# Nanobody mutations against an SCP2 sterol-binding domain

The target is an SCP2 sterol-binding domain-containing protein from a Deltaproteobacteria bacterium.

Target sequence: MVTTFQPTTASAAVEGLPQVFDPAAAAGVEAVILFDLSGREPGQWTVVLHDGTCRVMHGRTMEPTVTLVMDSDVWLAIARGEKSGRDAFMNGEYQVNGDLMFMMRFGKIFPVS

Starting nanobody: QVQLVESGGGSVQAGGSLRLSCAASGNTLSTYDVGWFRQAPGKEREGVAALFGGGIITYYADSVKGRFTVSLDNAKNTVYLQMNSLKPEDTALYYCAAWSPGGSALFLSAGDEIYWGQGTQVTVSA

Folding the sequences together gives this model.
Amino acid sequence: MVTTFQPTTASAAVEGLPQVFDPAAAAGVEAVILFDLSGREPGQWTVVLHDGTCRVMHGRTMEPTVTLVMDSDVWLAIARGEKSGRDAFMNGEYQVNGDLMFMMRFGKIFPVS
Amino acid sequence: QVQLVESGGGSVQAGGSLRLSCAASGNTLSTYDVGWFRQAPGKEREGVAALFGGGIITYYADSVKGRFTVSLDNAKNTVYLQMNSLKPEDTALYYCAAWSPGGSALFLSAGDEIYWGQGTQVTVSA
Repeated sequence: MVTTFQPTTASAAVEGLPQVFDPAAAAGVEAVILFDLSGREPGQWTVVLHDGTCRVMHGRTMEPTVTLVMDSDVWLAIARGEKSGRDAFMNGEYQVNGDLMFMMRFGKIFPVS
Repeated sequence: QVQLVESGGGSVQAGGSLRLSCAASGNTLSTYDVGWFRQAPGKEREGVAALFGGGIITYYADSVKGRFTVSLDNAKNTVYLQMNSLKPEDTALYYCAAWSPGGSALFLSAGDEIYWGQGTQVTVSA
């Protein structure tokens, strides 16, 4: 059986991003992604993409280039492949502040299927 | 598949205007999200403007808000970028892009295709 990325909590979904990170897809990418989650698992995480590496830190530790403001259940559903992230965005289920066009690269940098 | 051909680039003095065109063939742009990207020498390619869902949502990078306007003419299968009040820092190779909305994660999955034009050069002198 092939195990895929299937987090059971919103925090695990953010904190697990380095496990699915593709350095080749992130070549030349510099980004600071703030996850600003509300709802059942409120909190902030800073994800830093730098020099082909990916680090996750609790809290807002750097000035973000892009911020994802969303309910933790929405984030978990997207991370588990149970909800389309684009459709959720188009329907107003979460907000993206800053560099929206970075989001087109997110799924290639973090291939979760 | 869609093929994209940009035109309208050139040289202009700061404060001037240019209108870029991106003509599509092979498929209709109305079923795609579409946008403009640019890459200056020594810099990363960056998103400039985009139309999601045929224009339901329009995006502009902060550096171009109020100066650039993206639009789609469905009858001509062409996306435009009107660039006003141009600055030297707008100098770049400008690319038109189209992508089929799908995406299981946030926007695109790893296997989703982005179709790119070959680019048109915009040079803004001081």

The site is largely helical and hydrophobic. The binder's CDR2 covers target F89, M90, L100 and M101, while framework F37 meets target M101 and M104. CDR3 reaches target I78, M103 and F106, and CDR1's D33 forms a salt bridge with target R86.

Numbering is sequential along each chain, not by an antibody scheme, and residues are the binder's unless labelled as the target's. All structures, and all verdicts on whether binding rises, falls or holds, are computed rather than measured.

## Around target R86 and M90

Round 1 tries P101G in CDR3, where the proline rests against target R86. Predicted binding is essentially unchanged, and the starting design remains the running best. Glycine keeps little of that contact, suggesting that the ring contributes little.

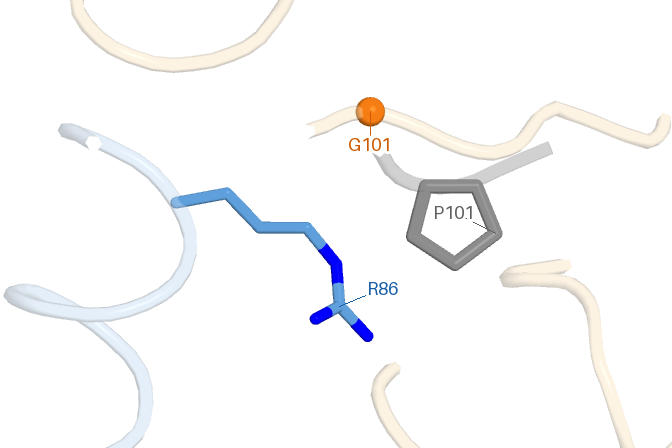
P101G beside target R86, with the old side chain in gray, the new residue in orange and the target in blue. The close-ups each come from a single predicted structure, whose polar contacts are dashed; some don't hold up in repeat predictions, and the text doesn't count them.

Round 2 pairs I57R in CDR2 with S104R in CDR3. I57 lies against target F89 and M90, while S104 has no lasting contact. Predicted binding is improved, and this becomes the running best. R57 keeps both contacts and hydrogen-bonds to the backbone of target F89, Y59 gains a bond to that of target G98, and R104 only grazes the surface. Arginine's long stem and polar tip plausibly suit position 57, though neither mutation is tested alone.

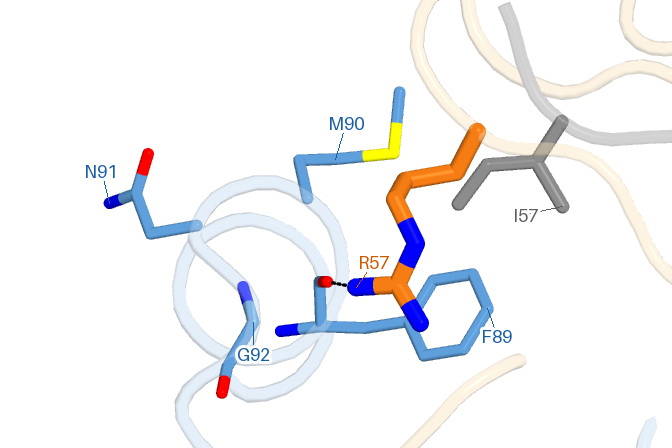
I57R with target F89, M90, N91 and G92.

Round 3 makes I56V, shortening a CDR2 side chain that touches target M90. The predicted effect is neutral, so isoleucine stays. Valine still reaches the methionine, apparently without needing the extra carbon.

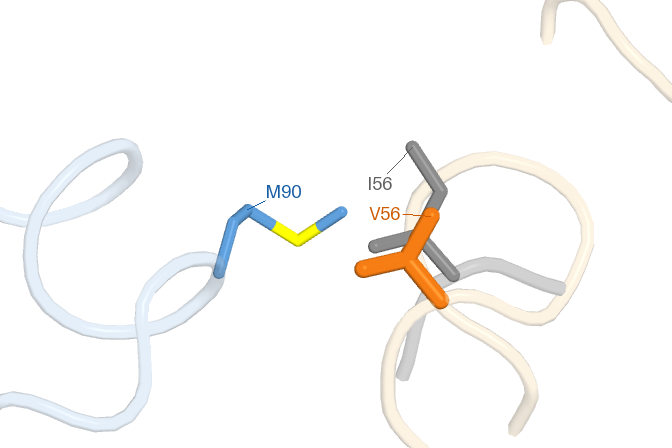
I56V next to target M90.

## CDR3 and the hydrophobic face

Round 4 combines R57Y, P101Y, R104S and L108Y. R57 bonds to target F89, which L108 also touches; P101 meets target R86, and R104 is peripheral. The variant is expected to be a much weaker binder and is dropped. All three tyrosines make contact, but position 57 loses its hydrogen bond. That loss or the added bulk may be responsible.

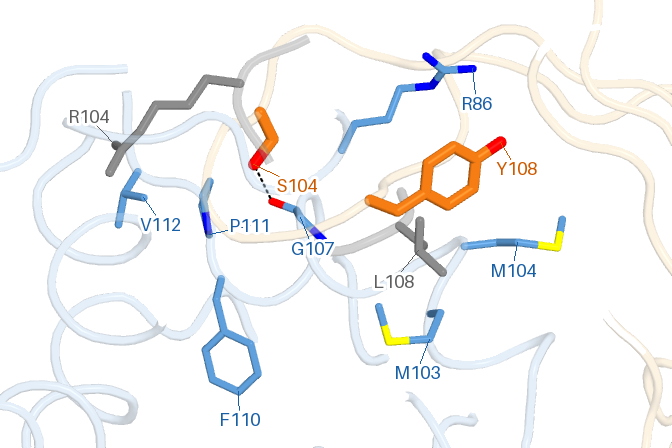
L108Y and R104S with target R86, M104, G107 and V112.

Round 5 introduces L108D and G111S, where L108 contacts target F89 and G111 skims target K108. The predicted effect is negative, and neither is kept. The binder shifts, D108 lies against target G107, and F107 trades target F35 and L68 for target F89. A carboxylate is probably a poor replacement for leucine beside an aromatic ring.

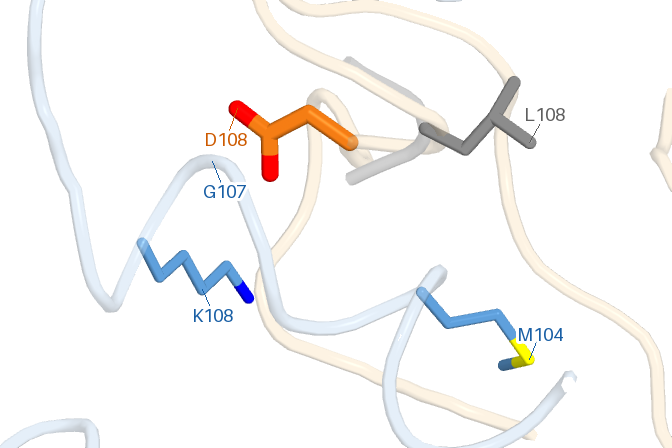
L108D near target M104, G107 and K108, with the old binder overlaid on the new pose.

Round 6 tests A50V, I56F, R104H and F107H. A50 and R104 make only faint contacts and I56 meets target M90, but F107 sits among target F35, L68, M70, W75, Y94, M103 and F106. Predicted binding is reduced, so the running best stands. V50 and F56 pack against the target, whereas both histidines merely brush it. Leaving the hydrophobic pocket around F107 unfilled is the likeliest cause, though it is not isolated.

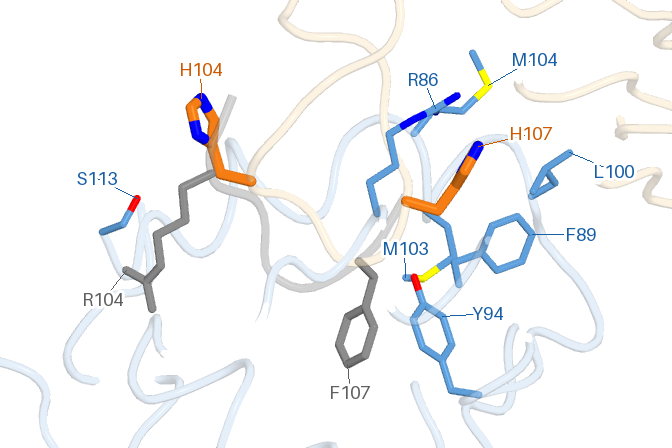
F107H and R104H with target R86, Y94, M103, M104 and S113.

Round 7 applies R104K at the interface's edge and L108E at the leucine touching target F89. The pair is expected to give a weaker binder and is set aside. K104 forms a backbone hydrogen bond with target G85 and E108 meets target G107, while L106 loses target I78 and V112. As in round 5, an acid at 108 may disturb the neighbouring packing.

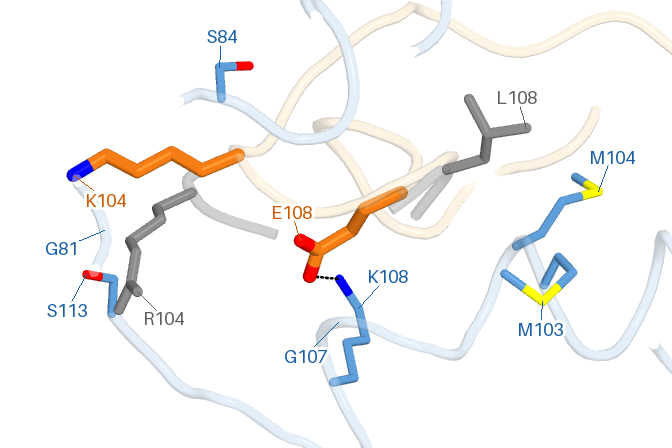
R104K and L108E with target G81, S84, G107 and K108.

Round 8 makes F107R and S109F, replacing the pocket phenylalanine and a serine bonded to the backbone of target G107. The predicted effect is negative, and both are discarded. F109 finds target F89, V96, L100 and M103, but R107 packs only against target G107, and D112 loses its salt bridge to target K108. The new ring seemingly cannot make up for the vacated pocket.

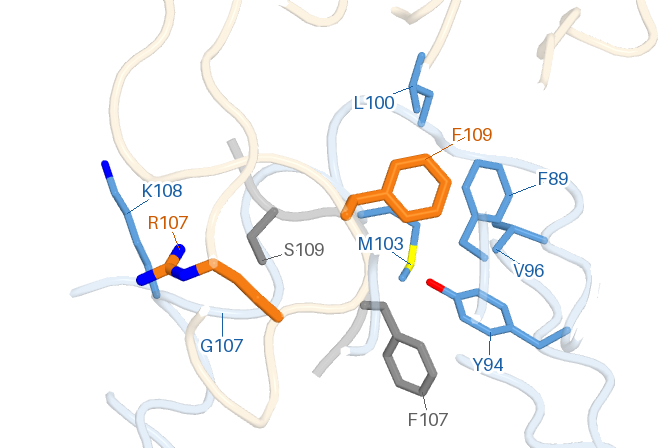
F107R and S109F with target F89, V96, L100, M103 and G107.

Round 9 brings together F52P, R57L, R104L and L106F. F52 and R57 cover target F89 and M90, R104 is marginal, and L106 contacts target W75, I78, F106 and V112. Predicted binding is sharply reduced, and the set is rejected. The complex cannot be placed reliably, so contacts offer no explanation, although proline could distort CDR2.

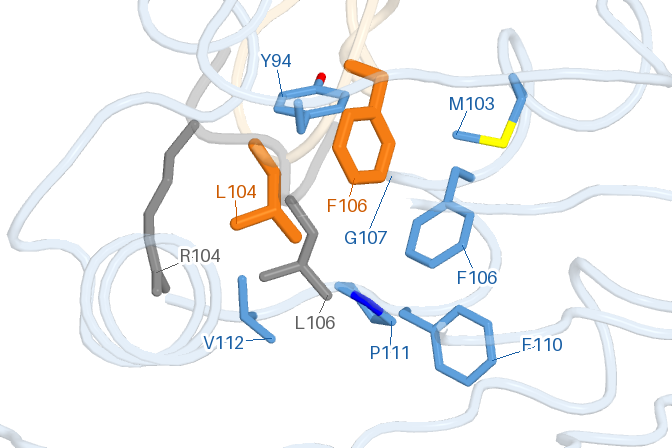
L106F and R104L, overlaid on the earlier pose, near target Y94, F106 and V112.

## The loops near target M90 and G107

Round 10 tries G53Q and A105Q. G53 lightly touches target R86 and M90, as A105 does target G85. Predicted binding is about the same, and neither carries forward. Q105 makes a backbone bond with target G85, and Q53 gains target M90 as I56 loses it, perhaps an even exchange.

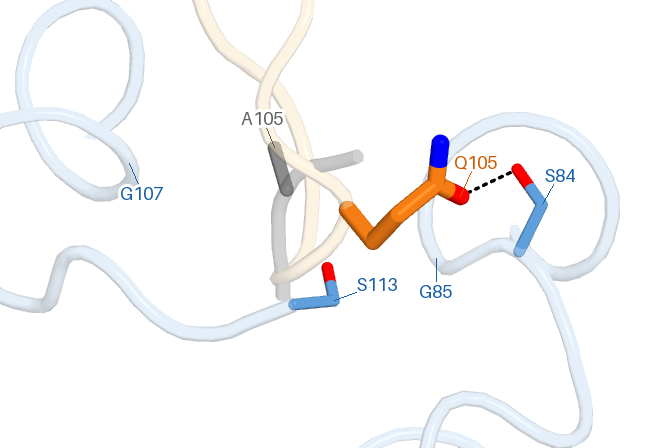
A105Q with target S84, G85, G107 and S113.

Round 11 makes S109D alone, at the serine bonded to the backbone of target G107. The design is expected to be a stronger binder and becomes the running best. Aspartate rests against that glycine without the hydrogen bond, so direct contacts do not explain the gain. Attraction to the basic target residues R86, R105 and K108 is one possibility.

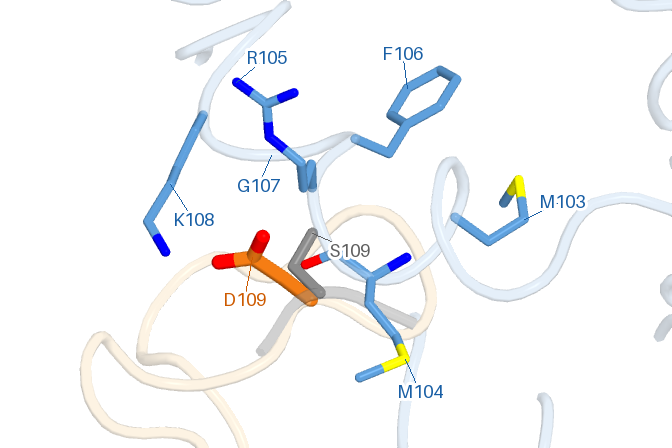
S109D beside the target stretch from M103 to K108.

Round 12 pairs P101D, beside target R86, with F107Y in the hydrophobic pocket. Predicted binding is reduced, leaving the running best in place. D101 forms a salt bridge with target R86, but Y107 retains only target F106. The pocket probably accommodates a hydroxyl poorly, at a cost the new bridge does not repay.

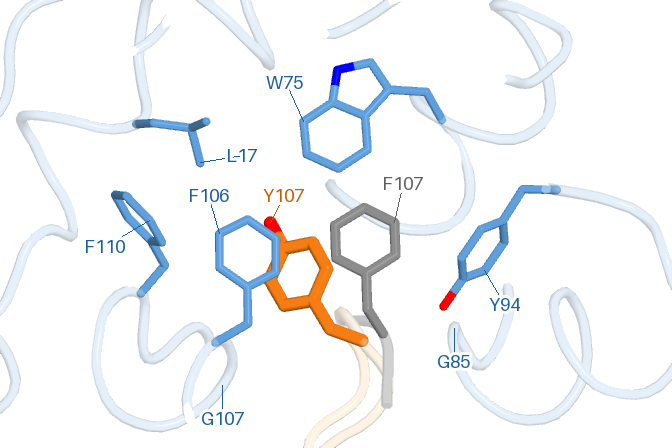
F107Y with target L17, W75, Y94 and F106.

Round 13 combines G53N, I56S, L108I and D109S. The first two positions border target M90, L108 touches target F89, and D109 touches target G107. The predicted effect is strongly negative, and nothing is retained. N53 and I108 gain contacts and S109 recovers its hydrogen bond, but S56 nearly loses target M90. Undoing round 11 likely contributes, perhaps along with the poorer packing at 56.

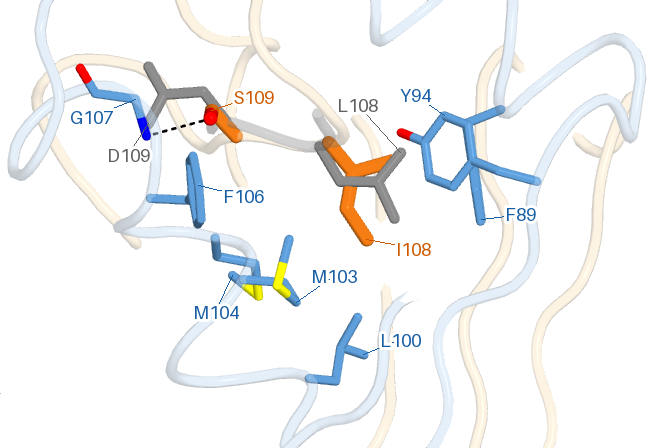
L108I and D109S with target F89, Y94, M103 and G107.

Round 14 tests G53E and R104G. G53 skirts target R86 and M90, and R104 now has no stable partner. A weaker binder is expected, so both are dropped. E53 forms a salt bridge with target R86 and packs against target M90, while G104 grazes target G107. These contacts do not account for the decline; glycine might make CDR3 too flexible here.

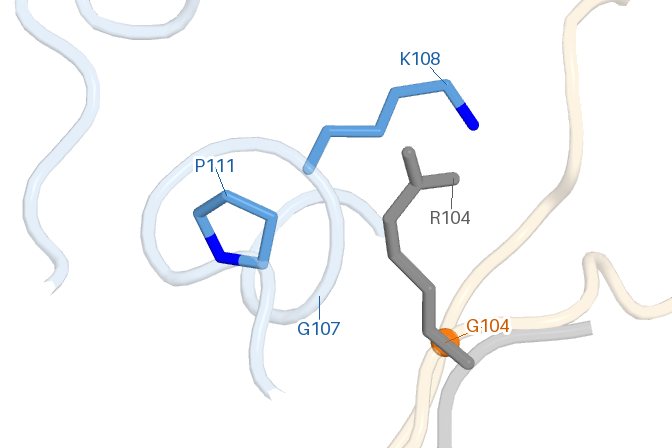
R104G near target G107, K108 and P111.

Round 15 introduces I56W, over target M90, and A110T, where alanine both packs against target M104 and bonds to its backbone. Predicted binding is reduced, and the running best holds. Both residues keep their contacts and add hydrogen bonds, W56 to target M90 and T110 to target K108. The loss is unexplained, though larger side chains may bring strain.

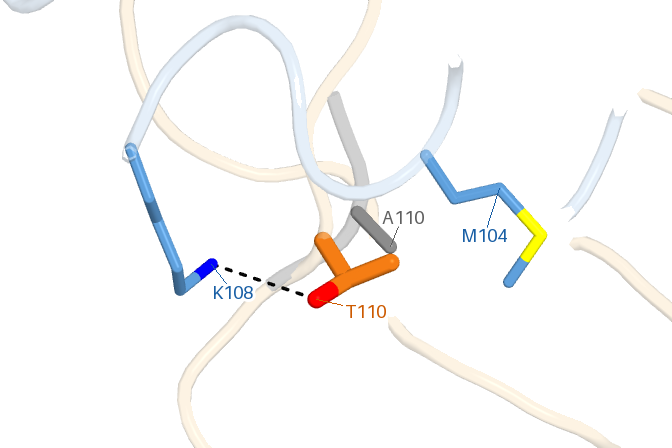
A110T with target M104 and K108.

Round 16 applies D33S and D109K, replacing the salt-bridge partner of target R86 and the aspartate beside target G107. The variant is expected to be a far weaker binder and is rejected. The pose moves, S33 has no steady contact, and K109 ends up close to target R86. Exchanging attraction for repulsion at that arginine is a likely cause.

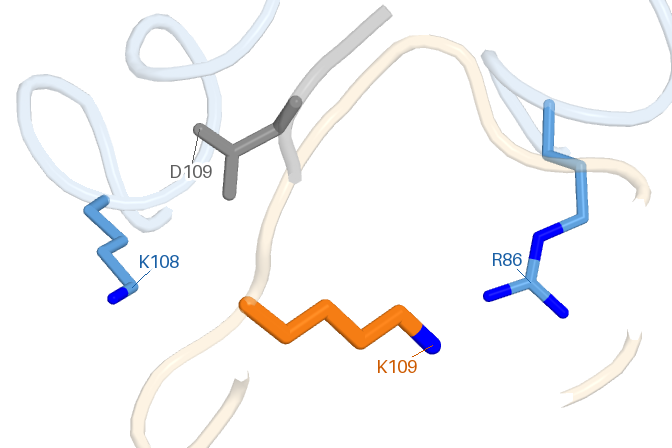
D109K near target R86 and K108, with the old binder overlaid on the new pose.

Round 17 makes L108F at the leucine against target F89. The predicted effect is neutral, and leucine stays. Phenylalanine additionally reaches target Y94, V96, L100 and M103. The position appears to accept either hydrophobic residue without rewarding the wider contact.

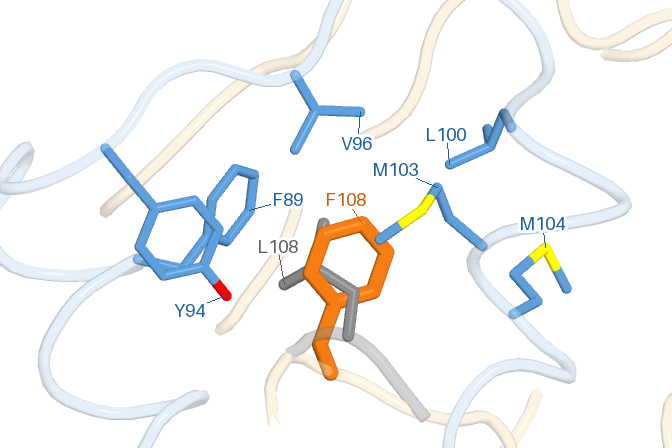
L108F among target F89, Y94, V96, L100 and M103.

Round 18 pairs G53L, on the fringe of target R86 and M90, with D109N, against target G107. Predicted binding is greatly reduced, and neither is kept. No dependable pose emerges to show why. Losing the charge at 109 would fit earlier rounds, but the leucine may also matter.

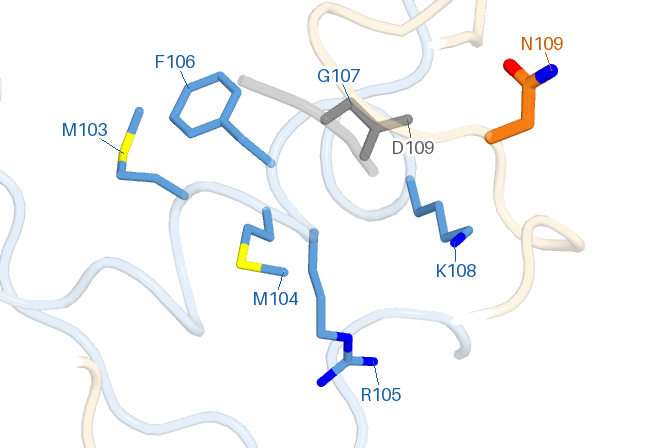
D109N, overlaid on the earlier pose, beside target M103 through K108.

Round 19 combines I56V, G102D, G103R and A105G. I56 touches target M90, the two glycines have no lasting contacts, and A105 shares a backbone hydrogen bond with target G85. Predicted binding is greatly improved, and all four enter the running best. V56 keeps its contact, while D102 and G105 only skim the target. R103 forms a salt bridge with target D87 despite lying near the like-charged target R86. F107 adds target I78, and D109 bonds to the backbone of target F106. Since I56V alone is neutral in round 3, the CDR3 mutations probably seat the loop better, though their shares cannot be separated.

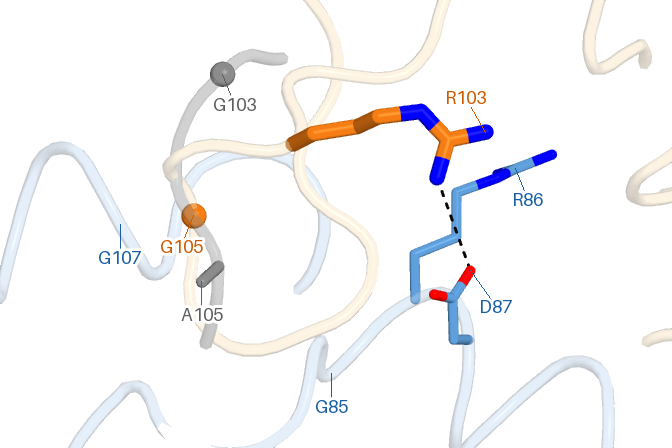
G103R and A105G with target G85, R86, D87 and G107.

## The whole interface

The best design overall carries I56V, I57R, G102D, G103R, S104R, A105G and S109D. Its interface is modelled with confidence, and it is expected to be a much stronger binder than the start.

Final nanobody: QVQLVESGGGSVQAGGSLRLSCAASGNTLSTYDVGWFRQAPGKEREGVAALFGGGVRTYYADSVKGRFTVSLDNAKNTVYLQMNSLKPEDTALYYCAAWSPDRRGLFLDAGDEIYWGQGTQVTVSA

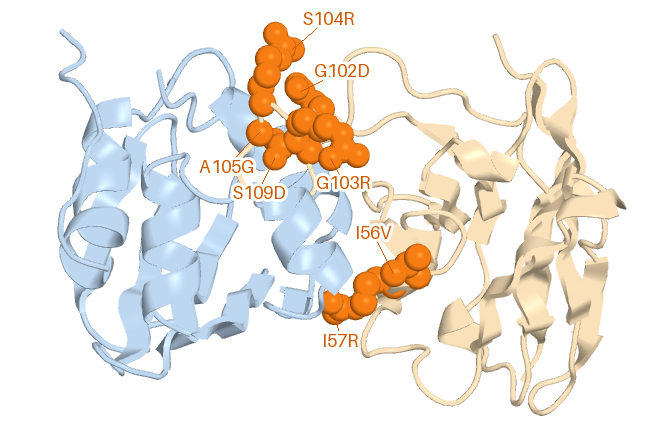
The final complex, with the target in pale blue, the binder in pale orange and side chains that differ from the start as orange spheres.

The predictions favor a hydrophobic centre in CDR3: phenylalanine at 107 among target L68, M70, W75, I78, Y94, M103 and F106, flanked by L106 and by leucine or phenylalanine at 108. In CDR2, F52, isoleucine or valine at 56, and a hydrogen-bonding arginine at 57 cover target F89 and M90, while framework F37 covers target L100, M101 and M104.

Around this centre they favor well-placed charges. Aspartate at 109 is the only gain shown by a single mutation, and D33, R103 and D112 pair with target R86, D87 and K108, respectively. The changes to avoid, inferred from combined mutations, are polar or charged groups at 107, acids at 108, and loss of the acid at 109 or 33. Added contacts alone are no guarantee of better predicted binding.